The target was a ubiquitin-like domain-containing protein from Solanoideae.

Target sequence: MEGNKRNKRPFEEPSDKNHINLKIKSQDGTFMYYKVKPTSIMKRIFMSYSERKQILNYKTVRFLYNGNRVSSRSTVNQLGLEDGDEIDAMLDQEGGGFAN

Starting nanobody, numbered sequentially along the chain: EVQLVESGGGLVQPGGSLTLSCAASGSWLNVSYMAWYRQAPGKKRELVAGILYDGIILYMDSVKGRFTISRDNAKNSVYLQMNSLRAEDTAVYYCAAEVLVPGLHLYWGQGTLVTVSS

Predicted structure:
Amino acid sequence: MEGNKRNKRPFEEPSDKNHINLKIKSQDGTFMYYKVKPTSIMKRIFMSYSERKQILNYKTVRFLYNGNRVSSRSTVNQLGLEDGDEIDAMLDQEGGGFAN
Amino acid sequence: EVQLVESGGGLVQPGGSLTLSCAASGSWLNVSYMAWYRQAPGKKRELVAGILYDGIILYMDSVKGRFTISRDNAKNSVYLQMNSLRAEDTAVYYCAAEVLVPGLHLYWGQGTLVTVSS
């Protein structure tokens, strides 16, 4: 399908829009780094974080972007997340139950 | 049915590089997660890097910028390129895969030893 390309393309910004880098900050100050697509569903990211932290249910973790709770059903793009953005992960106390 | 075979471990000097490979036998339909874990003597097994079905990649803080996970769908293989190795990276490295089935099971390879010493 490589038909009629004009001479040279206009200069465009790098095509790095296929994914962005997010970091999730734990309460102990450590980070986990995620490379995701704008279409990635946040639930997948949150479940991954919880598995790594040995947290049985990701729903017990409160994920915040700029202080606001992040919906697990949203995509990265729907939340307006940009490259380098940081999400805070706040754990409830052990066995304290769910405050969501 | 999923079987994982790891290779590429060995002895390397600090600052060196290794590439770990994990080849899957059988069909890899609906594999949701592939990852490399490691376990140093006396420590819990910990995640090093992972790649999800939809292309999400994650890394531990201690390996970010040094390790790269990648996947070759044509060969049903996952790789871990390890650069700038340090003594603290010494561990048995395990390939792991999760398949979307009832009960969600994490399948493990046999492990490959990486030793970083001067």

Every structure and outcome described here came from a model's prediction, not from an experiment.

## Design 1: Position 33

The binder bearing Y to F at position 33, in CDR1, far outperformed the starting design in predicted binding. The start had no reliable placement on the target, whereas F33 rested against target R52. The two rings differ only by a hydroxyl, so a less polar tip may have fitted better here. This design became the running best.

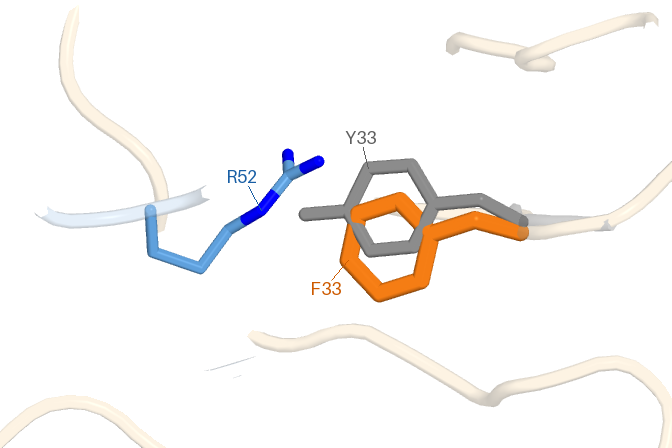
Y to F at position 33 beside target R52, with the old binder overlaid on the new pose, the old side chain gray, the new one orange and the target residue blue. These views use one predicted model apiece and draw its polar contacts as dashes; the text goes by what most predictions agree on, which may be fewer bonds.

## Design 2: Position 98

With E to D at position 98, in CDR3, the binder was predicted to associate far less readily than the running best. E98 had formed a salt bridge with target R52, despite lying near the like charge of target E51. Aspartate keeps the charge but is one carbon shorter, and no convincing complex emerged, suggesting that reach mattered. E98 stayed.

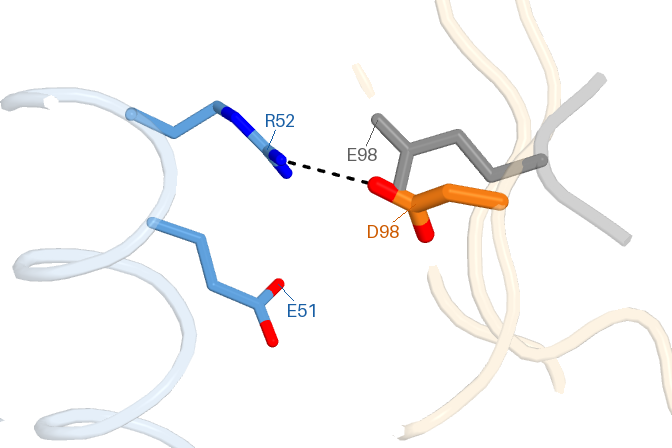
E to D at position 98, with target E51 and R52.

## Design 3: Position 57

After I to A at position 57, in CDR2, the modelled binder bound less readily. The backbone hydrogen bond to target K35 survived, but the packing against that lysine disappeared and the binder shifted. Alanine was probably too small to lie along it, and the mutation was dropped.

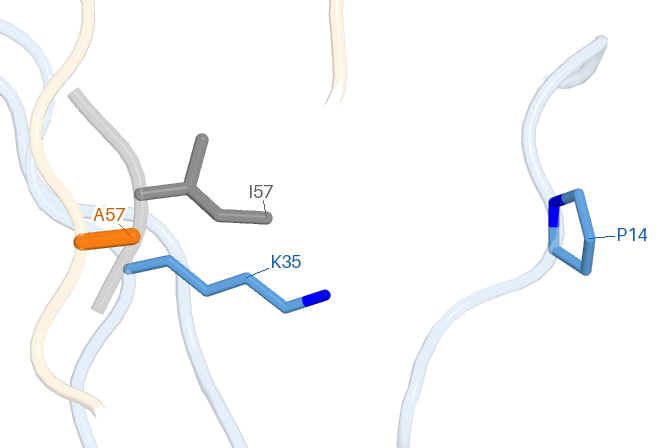
I to A at position 57, with target P14 and K35.

## Design 4: Position 52

Compared with the running best, L to D at position 52, in CDR2, was predicted to reduce affinity. The binder traded packing against target S48 for a salt bridge with target R44. The new charge pair apparently did not repay the lost fit, so leucine remained.

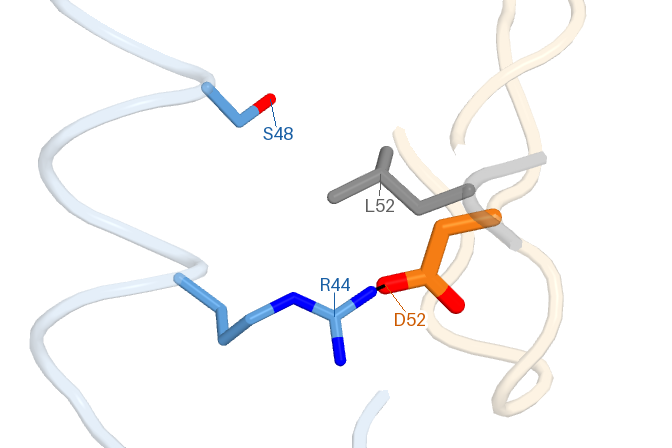
L to D at position 52, with target R44 and S48.

## Design 5: Position 59

The next mutation was Y to K at position 59, in CDR2, and the result was a steep decline in predicted binding. Y59 had shared a backbone hydrogen bond with target Y33, while the variant could not be placed reliably. Lysine has the same backbone, so that contact alone did not explain the loss. Y59 was kept.

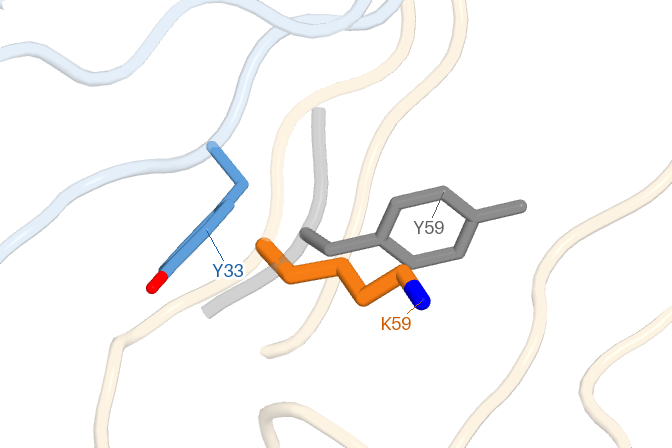
Y to K at position 59, with target Y33.

## Design 6: Position 53

For Y to D at position 53, in CDR2, computed binding was stronger than that of the running best. Tyrosine had only grazed target R44, but aspartate formed a salt bridge with it, and the binder repositioned. Here a complementary charge seemed to come at little cost in packing. This design became the running best.

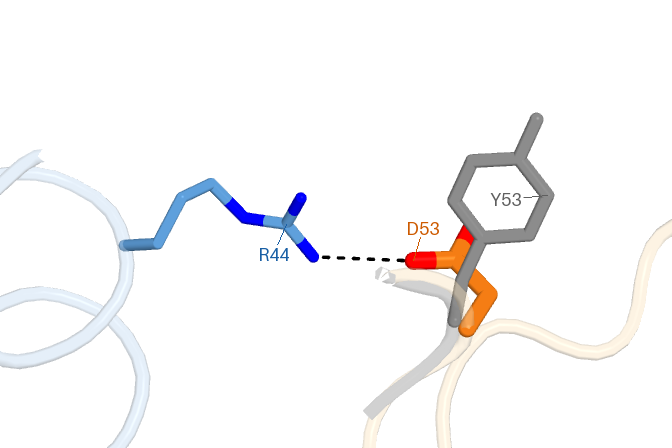
Y to D at position 53, with target R44.

## Design 7: Positions 52 and 59

The binder bearing L to Y at position 52 and Y to R at position 59 fell far short of the running best in predicted binding. Y52 lay against target R44 and S48 and hydrogen-bonded to the serine, while R59 kept the backbone bond to target Y33. Elsewhere, binder K64 lost its hydrogen bond to target N21. Neither mutation could be blamed separately, and both were discarded.

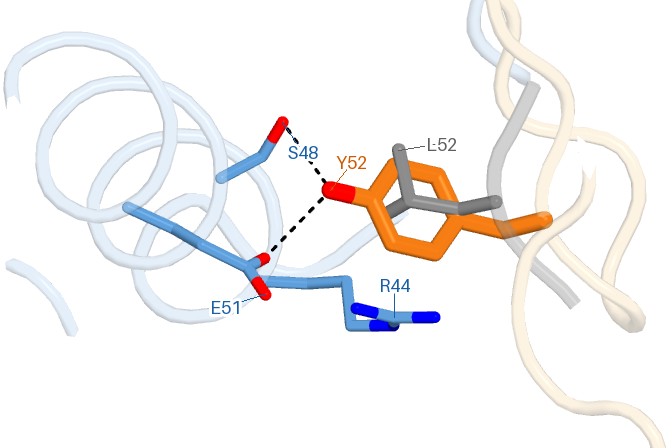
L to Y at position 52, with target R44, S48 and E51.

## Design 8: Position 56

With I to W at position 56, in CDR2, the binder was expected to associate far less readily than the running best. I56 had nestled among target Y34, V36, S40 and R44. Tryptophan left no dependable pose, plausibly because its double ring was too bulky for that space, and it was not kept.

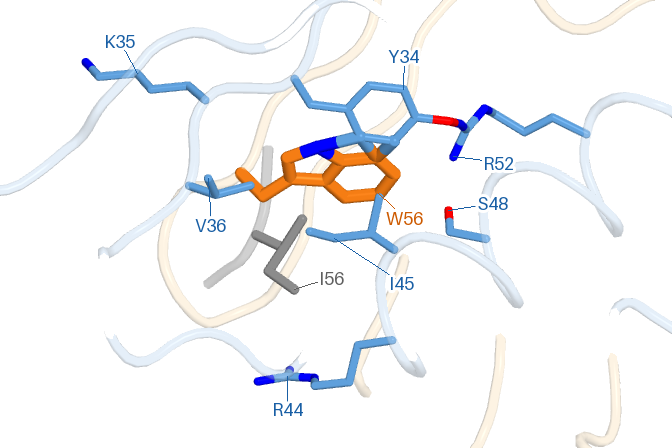
I to W at position 56, with target residues including Y34, V36 and R44.

## Design 9: Position 56 again

After I to N at position 56, the modelled binder bound less readily than the running best. Asparagine hydrogen-bonded to target S40 and the backbone of target K37, but of isoleucine's packing partners it retained only V36. The binder moved, and its I57 stopped packing against target K35. Polar bonds seemed a poor substitute for hydrophobic fit, so I56 stayed.

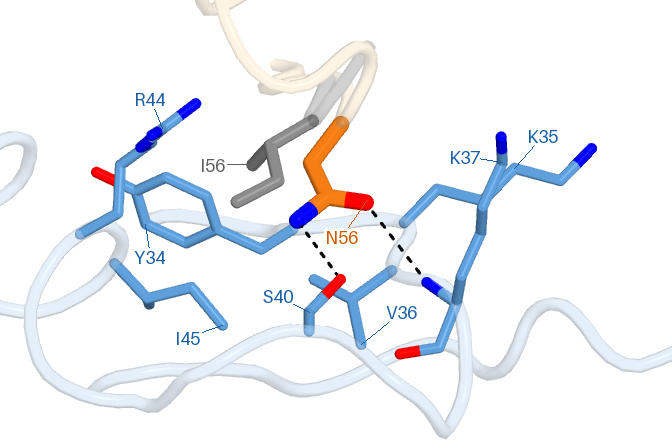
I to N at position 56, with target residues including V36, K37 and S40.

## Design 10: Positions 53 and 58

Together, D to P at position 53 and L to N at position 58, both in CDR2, were predicted to reduce affinity sharply. D53 had paired with target R44, and L58 had sat against target M32, Y34 and R52. The variant had no trustworthy placement and was set aside. The lost charge, proline's rigid backbone or the polarity at 58 could each have contributed.

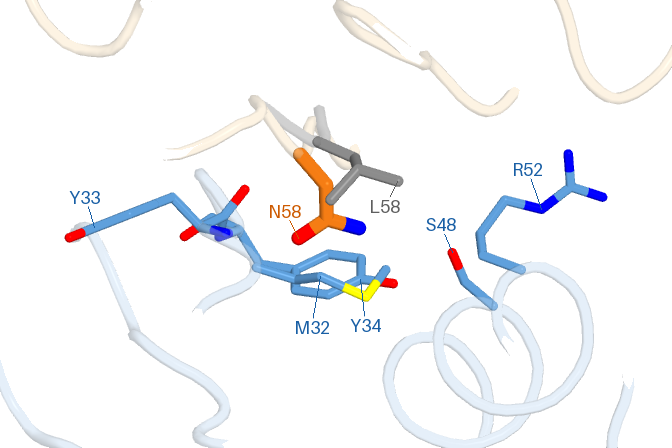
L to N at position 58, with the variant overlaid on the earlier pose near target M32, Y34 and R52.

## Design 11: Positions 32 and 57

Two mutations were made, S to K at position 32 and I to E at position 57, and predicted binding improved. In CDR1, S32 had lacked a steady partner, whereas K32 formed a salt bridge with target E51. E57 preserved both the backbone bond and the packing with target K35, whose positive charge may also suit glutamate. The gain could not be assigned to either mutation alone, and both entered the running best.

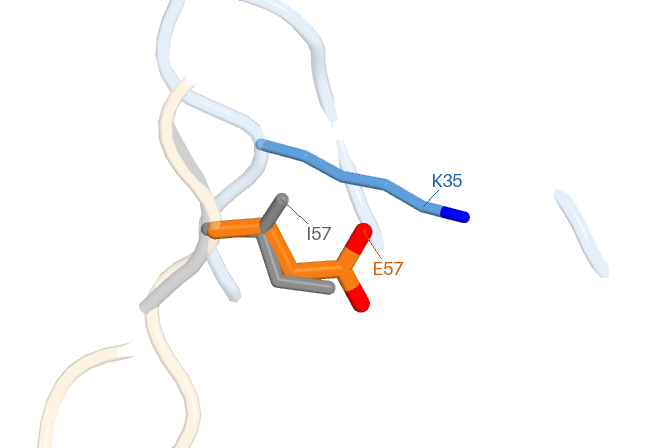
I to E at position 57, with target K35.

## Design 12: Positions 54 and 58

For D to Q at position 54 with L to I at position 58, both in CDR2, computed binding was far weaker than that of the running best. Q54 replaced a salt bridge to target R44 with a hydrogen bond and packing. I58 touched target Y34 but no longer M32 or R52, and binder Y37 lost its hydrogen bond to that arginine. Either mutation might have been costly, and neither was kept.

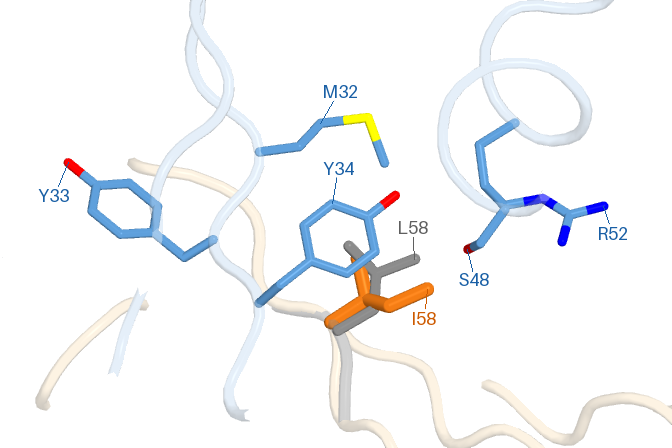
L to I at position 58, with target residues including M32, Y34 and R52.

## Design 13: Position 52 again

The binder bearing L to I at position 52 underperformed the running best in predicted binding. Leucine had pressed against target S48, while isoleucine merely brushed it and target R44. The two side chains are isomers, so the position of the branch probably mattered. L52 remained.

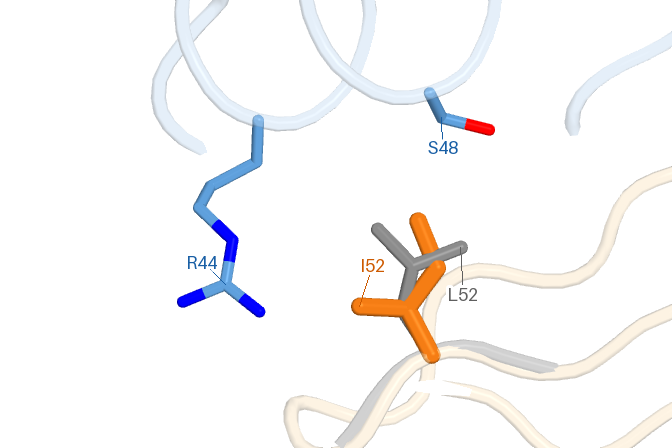
L to I at position 52 near target R44 and S48, with the old binder overlaid on the new pose.

## Design 14: Position 58

With L to Y at position 58, the binder was predicted to associate far less readily than the running best. Tyrosine still contacted target M32, Y34 and R52, but binder E98 lost its salt bridge to R52. The larger ring may have disturbed that arginine, so leucine was retained.

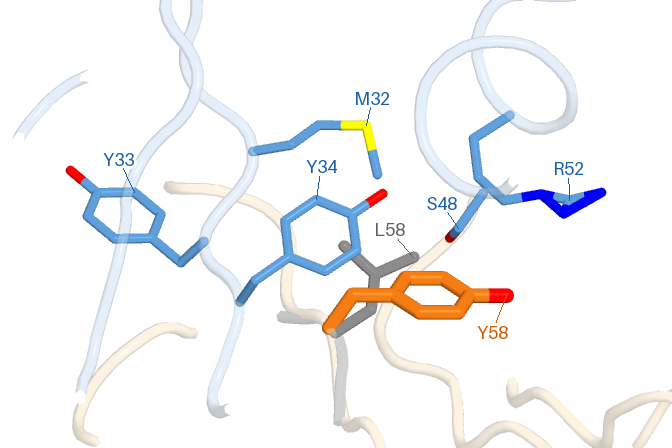
L to Y at position 58, with target residues including M32, Y34 and R52.

## Design 15: Position 58 again

After L to A at position 58, the modelled binder bound far less readily than the running best. Alanine reached only target Y34, and binder M60 also lost contact with target M32. The small side chain likely left this patch underfilled, and it was rejected.

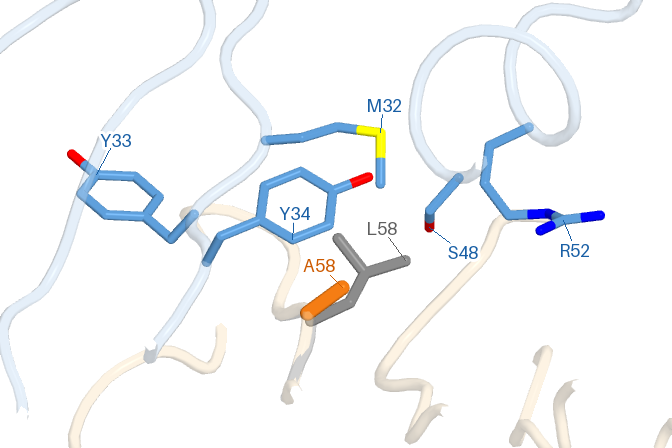
L to A at position 58, with target residues including M32, Y34 and R52.

## Design 16: Positions 54 and 58 again

Compared with the running best, D to Y at position 54 plus L to W at position 58 was predicted to reduce affinity greatly. No credible complex emerged once D54, paired with target R44, and L58, seated against target M32, Y34 and R52, were replaced. Lost charge and crowding were both plausible causes. The running best stood.

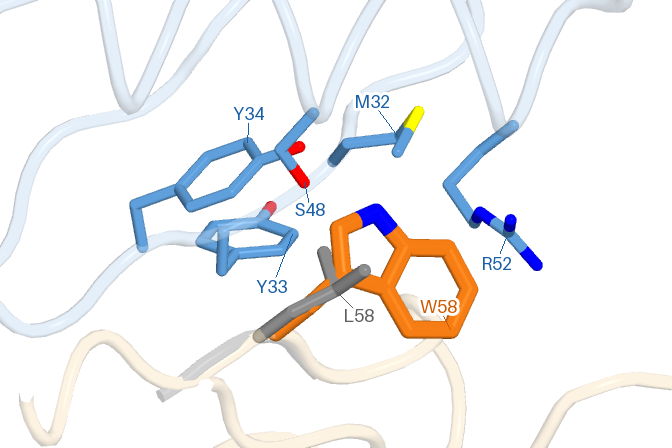
L to W at position 58, with the variant overlaid on the earlier pose near target M32, Y34 and R52.

## What the predictions favored

Design 11 was the best overall, with a confidently modelled interface and far better predicted binding than the start. It carried S to K at position 32, Y to F at position 33, Y to D at position 53 and I to E at position 57.

Final sequence: EVQLVESGGGLVQPGGSLTLSCAASGSWLNVKFMAWYRQAPGKKRELVAGILDDGIELYMDSVKGRFTISRDNAKNSVYLQMNSLRAEDTAVYYCAAEVLVPGLHLYWGQGTLVTVSS

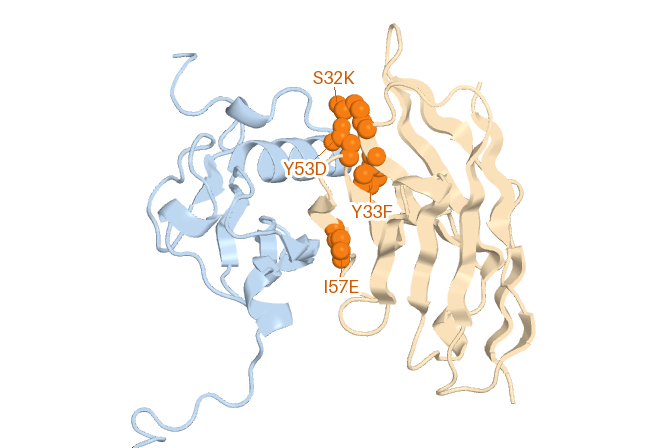
The whole final complex, with the target pale blue, the binder pale orange and the side chains that differ from the start as orange spheres.

The predictions favored a binder whose CDR2 ran along the target's strand, with backbone hydrogen bonds from positions 57 and 59 to target K35 and Y33. Side chains mattered there too: tyrosine at 59, and something long enough at 57 to lie against the lysine. Closely fitted hydrophobic residues supplied the packing, with L52 on target S48, I56 on target Y34 and V36, and L58 across target M32, Y34 and R52.

On the target's helix, the favored design matched charges: binder D53 and D54 with target R44, binder K32 with target E51, and binder E98 with target R52. Binder F33 and framework residues Y37 and L47 also surrounded that last arginine.

The predictions argued against tyrosine at 33, shortening E98, trading the packing at 52 or 56 for polar contacts, and putting tryptophan at 56 or a positive charge at 59. They were especially consistent about L58: every design that replaced it, with a smaller, larger or differently shaped residue, fared far worse.